# Designing a minibinder against a Mut7-C RNAse domain

The site on this Mut7-C RNAse domain-containing protein, from Candidatus Bathyarchaeota, posed a mixed chemical problem. Its loops presented a glycine, a methionine and a tyrosine, with acidic and basic side chains nearby. A binder had to cover nonpolar surface while accommodating charges of both signs.

Target sequence: MFSFLDSKRFIADGMLGKLTRWLRILGYDVEFKPYEKDETLLDLAKKTGRILLTSDIELYRRAARKGVNVFLVNGKSEVENLAKISEKLGLKLDVEETRCPKCNFRLKMVSPEEVKDKVPETTLKTYREFWVCTNPECGKVYWQGSHWKKIGKTLKEAKNLVNQVKA

Starting binder, 76 residues: QDYEYRPELYEEDGDLIVRLEGRRVGSKLWYALKMELELDAPPDEIMRAFKYLIAKIEKRLYLNEGRDDKNVSVNF

Predicted structure:
Amino acid sequence: MFSFLDSKRFIADGMLGKLTRWLRILGYDVEFKPYEKDETLLDLAKKTGRILLTSDIELYRRAARKGVNVFLVNGKSEVENLAKISEKLGLKLDVEETRCPKCNFRLKMVSPEEVKDKVPETTLKTYREFWVCTNPECGKVYWQGSHWKKIGKTLKEAKNLVNQVKA
Amino acid sequence: QDYEYRPELYEEDGDLIVRLEGRRVGSKLWYALKMELELDAPPDEIMRAFKYLIAKIEKRLYLNEGRDDKNVSVNF
């Protein structure tokens, strides 16, 4: 429990916004620096000890040559990407404590009354549980709607793919 | 060296997709990159994203100019 939230931290290049959101939903600390130069990403990964995530094979090769921990994202789908990174790095594909997909901060559960001015009326009538990003500059509100059901399905598919490889 | 680009901007899975294809003029091989932005991303962020993708594609096109065309592959 304790190790998957704290022991593996990532930095992702600007091509990996979608994977960044997936890993944050799973509770992993992922720094996302869109528009940063490759040299800056390499320096940050080295200084912080974060694992660099990239789909750029040249950046991957440069990171490896410099001794930076790096993972090449090269799957054909998000299911495949999640399965590969889970298998290689030992990541759990279970949602227990989600980080804000937008800004990486922790979320806190709030009452519907606390967010009634921030969400549609129909959403307030349909859902009882809401989460707010603890970053004062973000404040994004989340609930478990139809998108959440798609998330659960994708994670189940990724787990199945990991289990088939291990069989 | 003259480069040719095909920019695209579309919605996919609740994201605004900024996609750019690029090649050397005369080449049959296209390189493609994309990024995801918020659907309400302002025009200046969209432009910033395209400029970023241009720089990434030009670096790939430059690195591949000295390679034998028989073994060239498309990478993200």
């Amino acid at each position: 429990m304790f190790s998957f939230l704290d022991s593996k931290r990532f930095i992702a290049d600007g091509m990996l916004g979608k994977l960044t959101r997936w890993l944050r939903i799973l509770g992993y600390d992922v720094e996302f620096k869109p528009y940063e130069k490759d040299e800056t990403l390499l320096d940050l990964a080295k200084k912080t000890g974060r694992i660099l995530l990239t789909s750029d094979i040249e950046l991957y090769r440069r990171a490896a040559r410099k001794g930076v921990n790096v993972f090449l994202v090269n799957g054909k789908s998000e299911v495949e990407n999640l399965a590969k990174i889970s298998e290689k790095l030992g990541l759990k594909l279970d949602v227990e404590e989600t980080r804000c997909p937008k800004c990486n901060f922790r979320l806190k559960m709030v009452s519907p009354e606390e967010v009634k001015d921030k969400v549609p009326e129909t959403t307030l009538k349909t859902y009882r549980e809401f989460w707010v990003c603890t970053n004062p500059e973000c404040g994004k509100v989340y609930w478990q709607g139809s998108h959440w059901k798609k998330i659960g399905k994708t994670l189940k598919e990724a787990k199945n793919l990991v289990n088939q490889v291990k069989a | 060296q003259d480069y040719e680009y095909r920019p695209e901007l579309y919605e996919e899975d609740g994201d605004l997709i900024v996609r750019l294809e690029g090649r050397r003029v005369g080449s049959k091989l296209w390189y493609a990159l994309k990024m995801e932005l918020e659907l309400d991303a302002p025009p200046d962020e969209i432009m910033r994203a395209f400029k970023y993708l241009i720089a990434k594609i030009e670096k790939r096109l430059y690195l591949n100019e000295g390679r034998d065309d028989k073994n060239v592959s498309v990478n993200f």

All structures and changes in binding were computed, not measured. Each candidate was made by mutating the current lead, the best binder so far, and was compared with it.

## L53F and F76Q

Binder Leu53, in the helix, had packed against target Met15, while loop residue Phe76 grazed target Ile57. Predicted binding was reduced. The new Phe53 still met Met15, but Gln76 had no steady partner, and binder Glu45 lost its hydrogen bond to target Tyr35, possibly contributing to the decline.

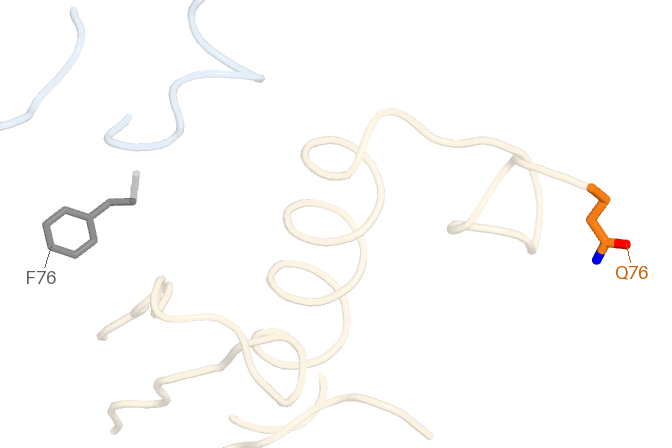
F76Q, with the old binder laid onto the new pose, shows the old side chain in gray and the new in orange; target residues, blue elsewhere, are too distant to be drawn. Here and below, any dashes link polar atoms that lie close in one sampled model; the text follows the consensus of the predictions, so the two can differ.

## E45W and R48Q

Two binder helix residues had shared target Tyr35, Glu45 through a hydrogen bond and Arg48 through packing. Computed binding went down sharply. Gln48 kept packing, but Trp45 only brushed the tyrosine, suggesting that a large ring was a poor substitute for a hydrogen-bond acceptor.

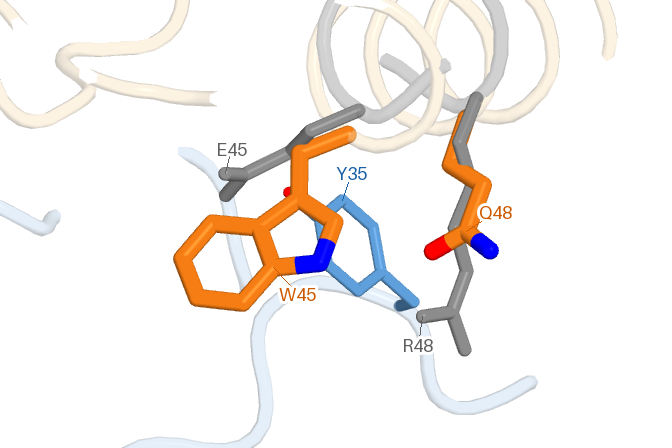
R48Q and E45W beside target Tyr35.

## E36F, K59R and V72G

Binder strand residue Glu36 had rested against target Lys18. In the helix, Lys59 formed a salt bridge with target Asp38, close to the like charge of Arg62, while binder loop residue Val72 had no steady contact.

Predicted binding improved, and this candidate became the current lead. Phe36 packed against target Lys18, perhaps suiting its hydrocarbon stem. Arg59 paired with target Glu58, though still near Arg62, and Gly72 remained unengaged. No single mutation could be credited.

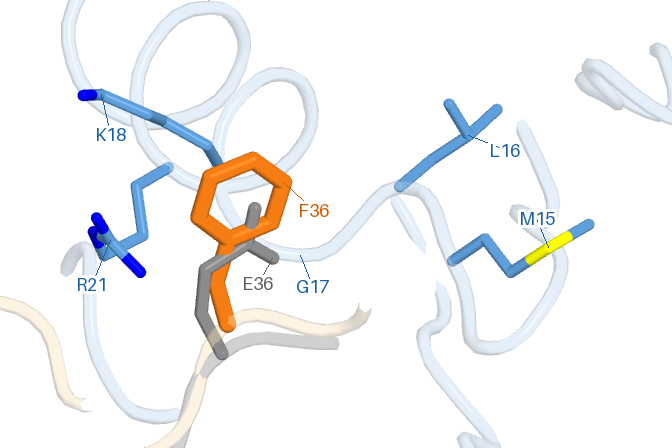
E36F with target Met15, Leu16, Gly17, Lys18 and Arg21.

## M35E and E45L

Binder Met35, on a strand, had covered target Gly14, Met15 and Tyr35, and binder Glu45 hydrogen-bonded to that tyrosine. The pair was predicted to weaken binding greatly, and no reliable pose emerged. Putting charge against largely nonpolar surface while removing a hydrogen-bond acceptor was a plausible cause.

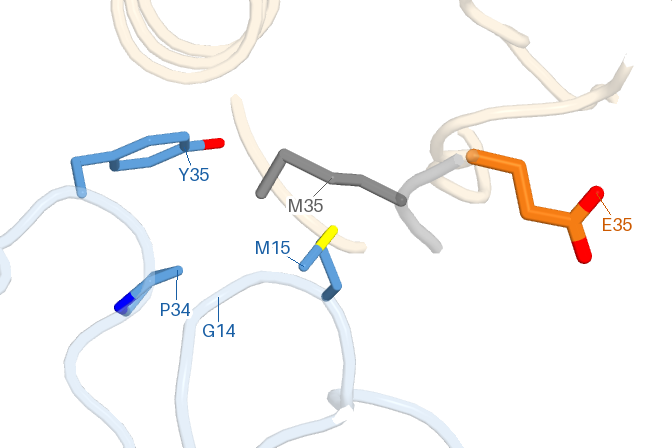
M35E, laid onto the earlier design's pose, with target Gly14, Met15, Pro34 and Tyr35.

## R48L, Y52M and F76V

Binder helix residues Arg48 and Tyr52 had both leaned on target Tyr35, with Tyr52 also hydrogen-bonding to the backbone of target Gly14. Binder Phe76 skimmed target Ser55. Computed binding went down. Leu48 and Met52 preserved packing, but the backbone bond disappeared and Val76 made no lasting contact. Losing the binder's tyrosine may have mattered.

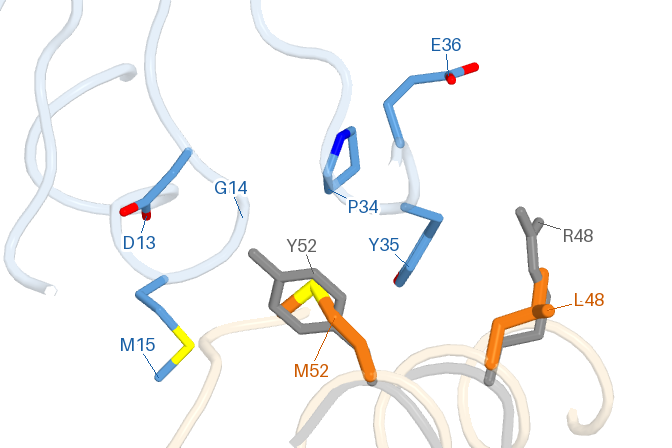
Y52M and R48L near target Gly14, Met15, Pro34 and Tyr35.

## D13G, D15Y and M35A

Binder Asp13, in a loop, and Asp15, on a strand, had formed salt bridges with target Lys18 and Arg21, respectively. Binder Met35 lay over target Gly14, Met15 and Tyr35. This candidate was predicted to bind far more weakly.

Both bridges vanished, although Tyr15 packed against the two basic residues, and Ala35 scarcely reached target Gly14. A new bridge from binder Glu38 to target Arg21 apparently could not compensate.

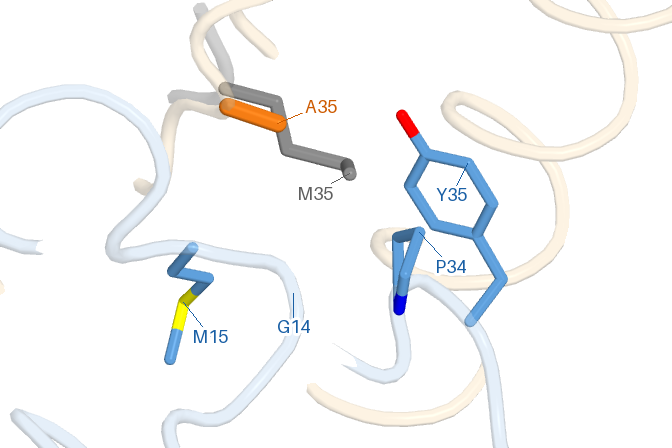
M35A facing target Gly14, Met15, Pro34 and Tyr35.

## E38Q and R48Y

Binder loop residue Glu38 had just reached target Lys102, and binder Arg48 lay against target Tyr35. Predicted binding was greatly reduced. Gln38 packed against target Arg21 and Tyr48 against Tyr35, but elsewhere the binder lost its Asp13 salt bridge, Glu45 hydrogen bond and Leu53 packing. These scattered losses suggested a shifted fit.

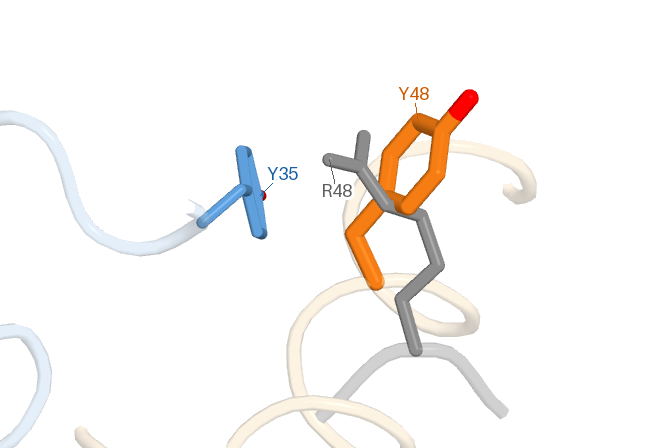
R48Y next to target Tyr35.

## E45D, R48K and A49L

All three binder helix residues had faced target Tyr35: Glu45 hydrogen-bonded, Arg48 packed and Ala49 made glancing contact. Computed binding fell steeply, and the binder could not be placed with confidence. The shorter acid may have fallen short of the tyrosine, or leucine may have crowded it.

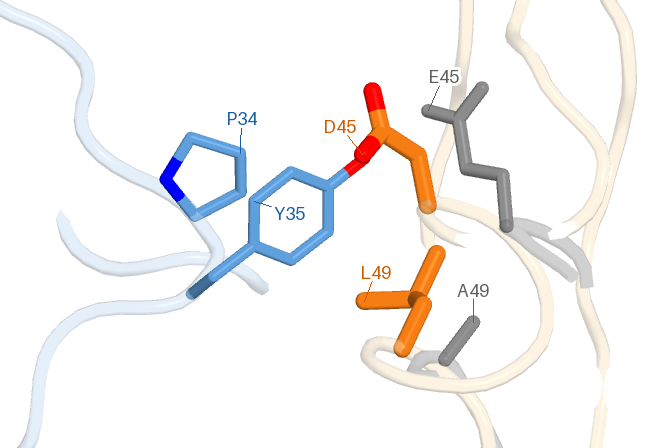
E45D and A49L with target Pro34 and Tyr35.

## D13P and R60M

Binder Asp13 had paired with target Lys18, while helix residue Arg60 lightly touched target Ile57. The mutations were predicted to weaken binding. Neither replacement held a steady contact, making the lost salt bridge a likely contributor.

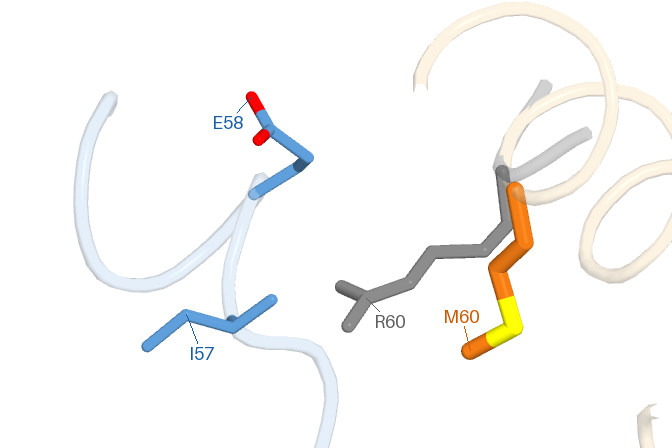
R60M near target Ile57 and Glu58.

## L33A and F76R

Binder strand residue Leu33 had packed against target Met15, and binder Phe76 brushed target Ser55. Computed binding went up, so both mutations entered the current lead.

Ala33 hardly met Met15, and Arg76 had no stable partner. Binder Lys56 now packed against Met15, but binder Arg59 lost its salt bridge and Glu45 its packing. These contacts did not clearly explain the gain.

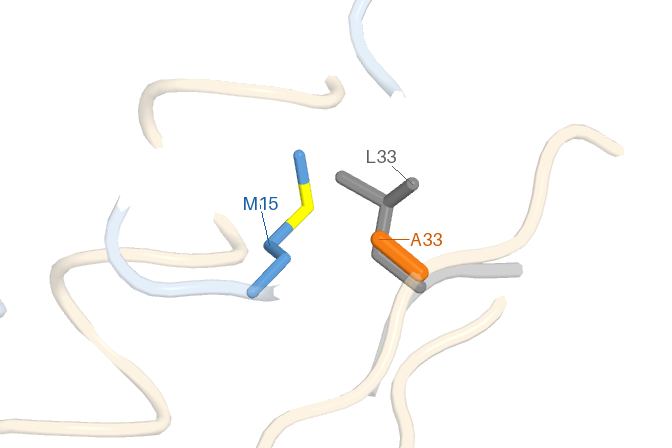
L33A beside target Met15.

## E45L and K56W

Binder Glu45 by now only grazed target Tyr35, whereas helix residue Lys56 lay against target Met15 and bridged to Asp38 and Asp56. Predicted binding dropped greatly, leaving no trustworthy pose. Tryptophan's bulk and lack of charge probably suited the two acids poorly, though E45L could also have contributed.

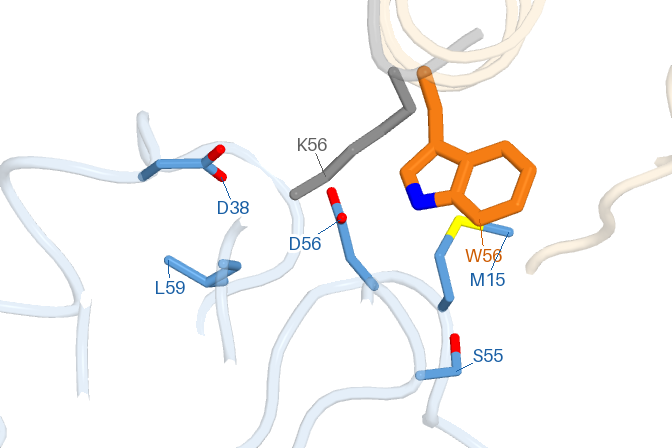
K56W among target Met15, Asp38, Ser55, Asp56 and Leu59.

## A49L, R60Q and N64R

Along the binder helix, Ala49 had skimmed target Tyr35, Arg60 packed against target Ile57, and Asn64 brushed target Glu58. Much weaker binding was predicted, with no dependable pose. Both candidates carrying A49L had now behaved this way, suggesting limited room there without isolating the cause.

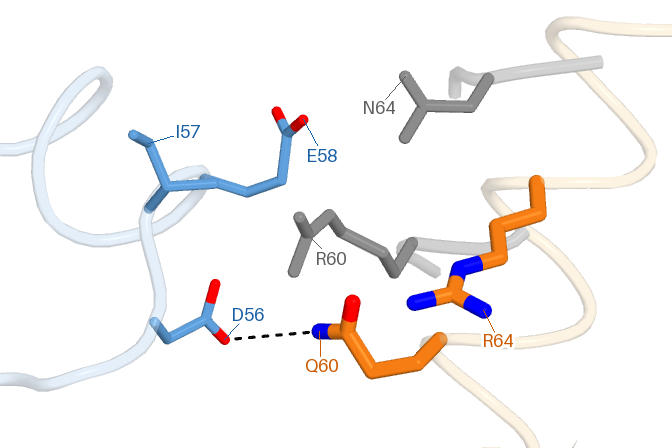
R60Q and N64R with target Asp56, Ile57 and Glu58.

## S73I and R76F

Neither binder Ser73, on a strand, nor Arg76 had held a steady target contact. This candidate was predicted to bind more tightly and became the current lead.

The restored Phe76 now packed against target Met15 and Asp56, and binder Arg60 gained a salt bridge to Asp56 and packing against Glu58. These additions plausibly helped, although Ile73, which stayed off the target, may have acted indirectly.

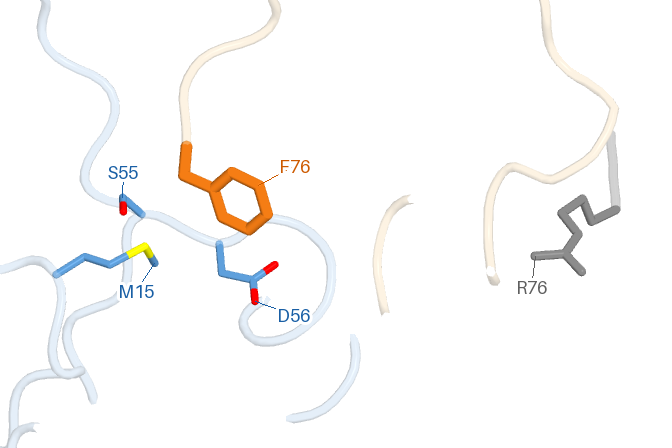
R76F, with the old binder laid onto the new pose, near target Met15, Ser55 and Asp56.

## R48K and Y52F

Binder Arg48 and Tyr52 had packed against target Tyr35, with Tyr52 also bonded to the backbone of target Gly14. Predicted binding was essentially unchanged, and the current lead stayed. Both replacements kept their packing while the hydrogen bond disappeared, implying that the ring at binder position 52 mattered more than its hydroxyl.

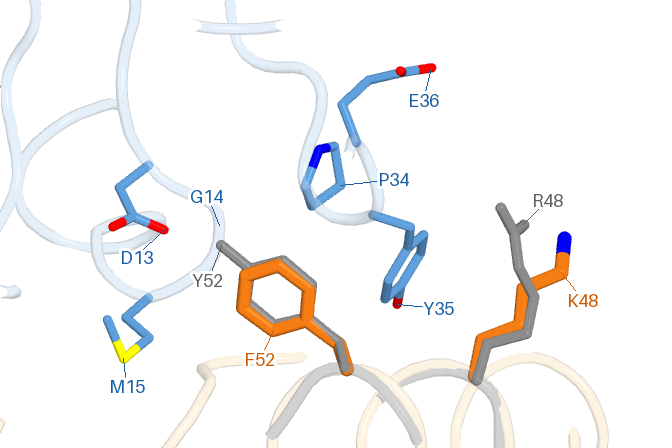
Y52F and R48K near target Gly14, Met15, Pro34 and Tyr35.

## D15L and Y52Q

Binder Asp15 had paired with target Arg21, and binder Tyr52 covered target Gly14 and Tyr35. Computed binding declined. Leu15 rested on target Lys18, while Gln52 hydrogen-bonded to the target backbone at Pro34 and Glu36. These contacts and new salt bridges elsewhere seemingly did not repay the loss of the acid and the ring.

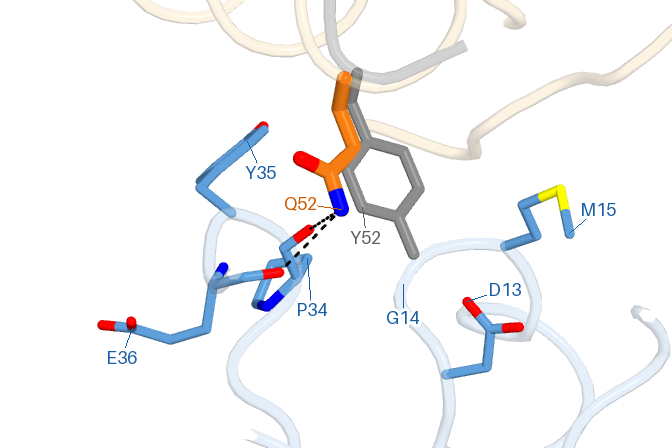
Y52Q with target Gly14, Pro34, Tyr35 and Glu36.

## Y52I and F76Y

Binder Tyr52 had engaged target Gly14 and Tyr35, while binder Phe76 lay against target Met15 and Asp56. A large reduction in binding was predicted. Tyr76 retained both partners, but Ile52 lost Gly14, and binder Arg60 lost its salt bridge. A short, branched side chain perhaps could not span the surface that a ring had covered.

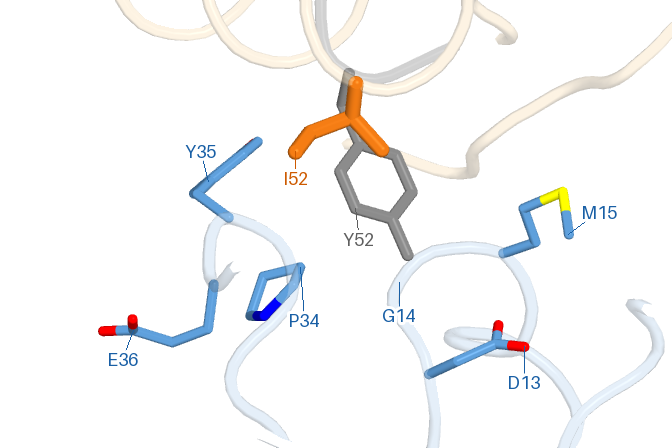
Y52I facing target Gly14, Met15, Pro34 and Tyr35.

## D15E, K34L and R59Q

Binder Asp15 had bridged to target Arg21, strand residue Lys34 grazed target Met15, and binder Arg59 sat against the like-charged target Arg62. Predicted binding was reduced.

Glu15 reached both target Lys18 and Arg21, but binder Asp13 lost its bridge and Lys56 its packing against target Met15. Leu34 and Gln59 made only faint contacts. The losses may have outweighed any relief of charge repulsion.

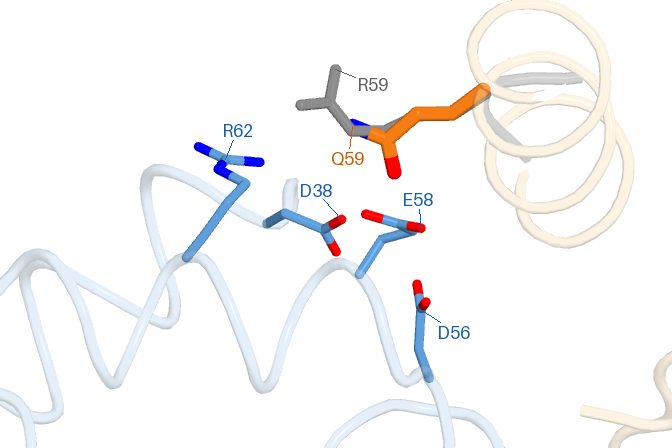
R59Q among target Asp38, Asp56, Glu58 and Arg62.

## M35W and R60H

Binder Met35 had covered target Gly14, Pro34 and Tyr35, and binder Arg60 paired with target Asp56. Computed binding went down substantially.

Trp35 packed broadly and hydrogen-bonded to the backbone of target Pro34, but His60 formed no salt bridge. Binder Tyr52 came away from target Gly14, and binder Leu53 from target Met15. The large indole may have won its contacts by displacing its neighbors.

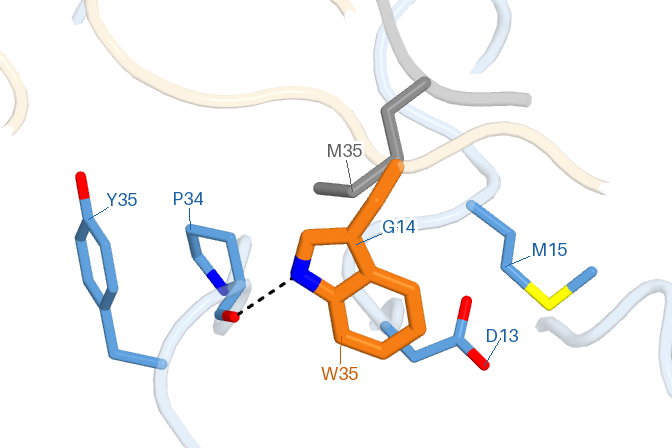
M35W with target Asp13, Gly14, Met15, Pro34 and Tyr35.

## The final design: L33A, E36F, K59R, V72G and S73I

The best design overall was the candidate made with S73I and R76F, which returned position 76 to its starting phenylalanine. It had a confidently modelled interface and was predicted to bind far more tightly than the start.

Final sequence: QDYEYRPELYEEDGDLIVRLEGRRVGSKLWYAAKMFLELDAPPDEIMRAFKYLIAKIERRLYLNEGRDDKNGIVNF

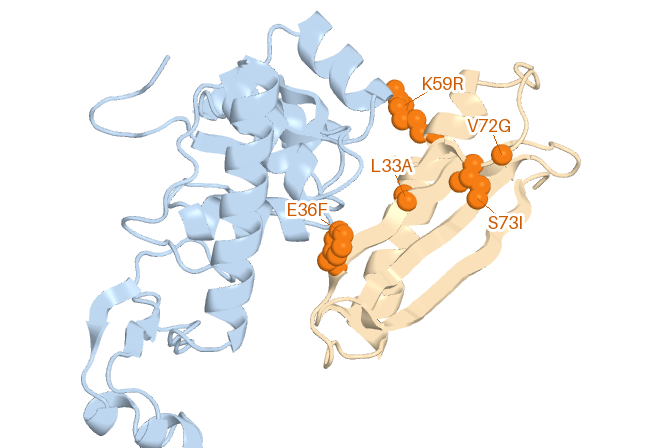
The final complex, with the target pale blue, the binder pale orange and side chains that differ from the start as orange spheres.

## What the predictions favored

The predictions favored close packing over target Gly14, Met15, Pro34 and Tyr35. The binder supplied a flexible methionine at 35 and an aromatic ring at 52, with Glu45 and a long basic residue at 48 addressing target Tyr35. Binder Leu53 and Phe76 covered target Met15, and binder Phe36 lay against target Lys18.

Around this patch, they favored complementary charges. Binder Asp13 and Asp15 met target Lys18 and Arg21, binder Lys56 met target Asp38 and Asp56, and binder Arg60 shared Asp56.

Because mutations always came in groups, these preferences remained inferences. The predictions argued against charged, tiny or very bulky residues at binder position 35, leucine at 49, nonaromatic residues at 52, and replacing Glu45 or the salt-bridging residues. New contacts often failed to improve computed binding when established ones were lost.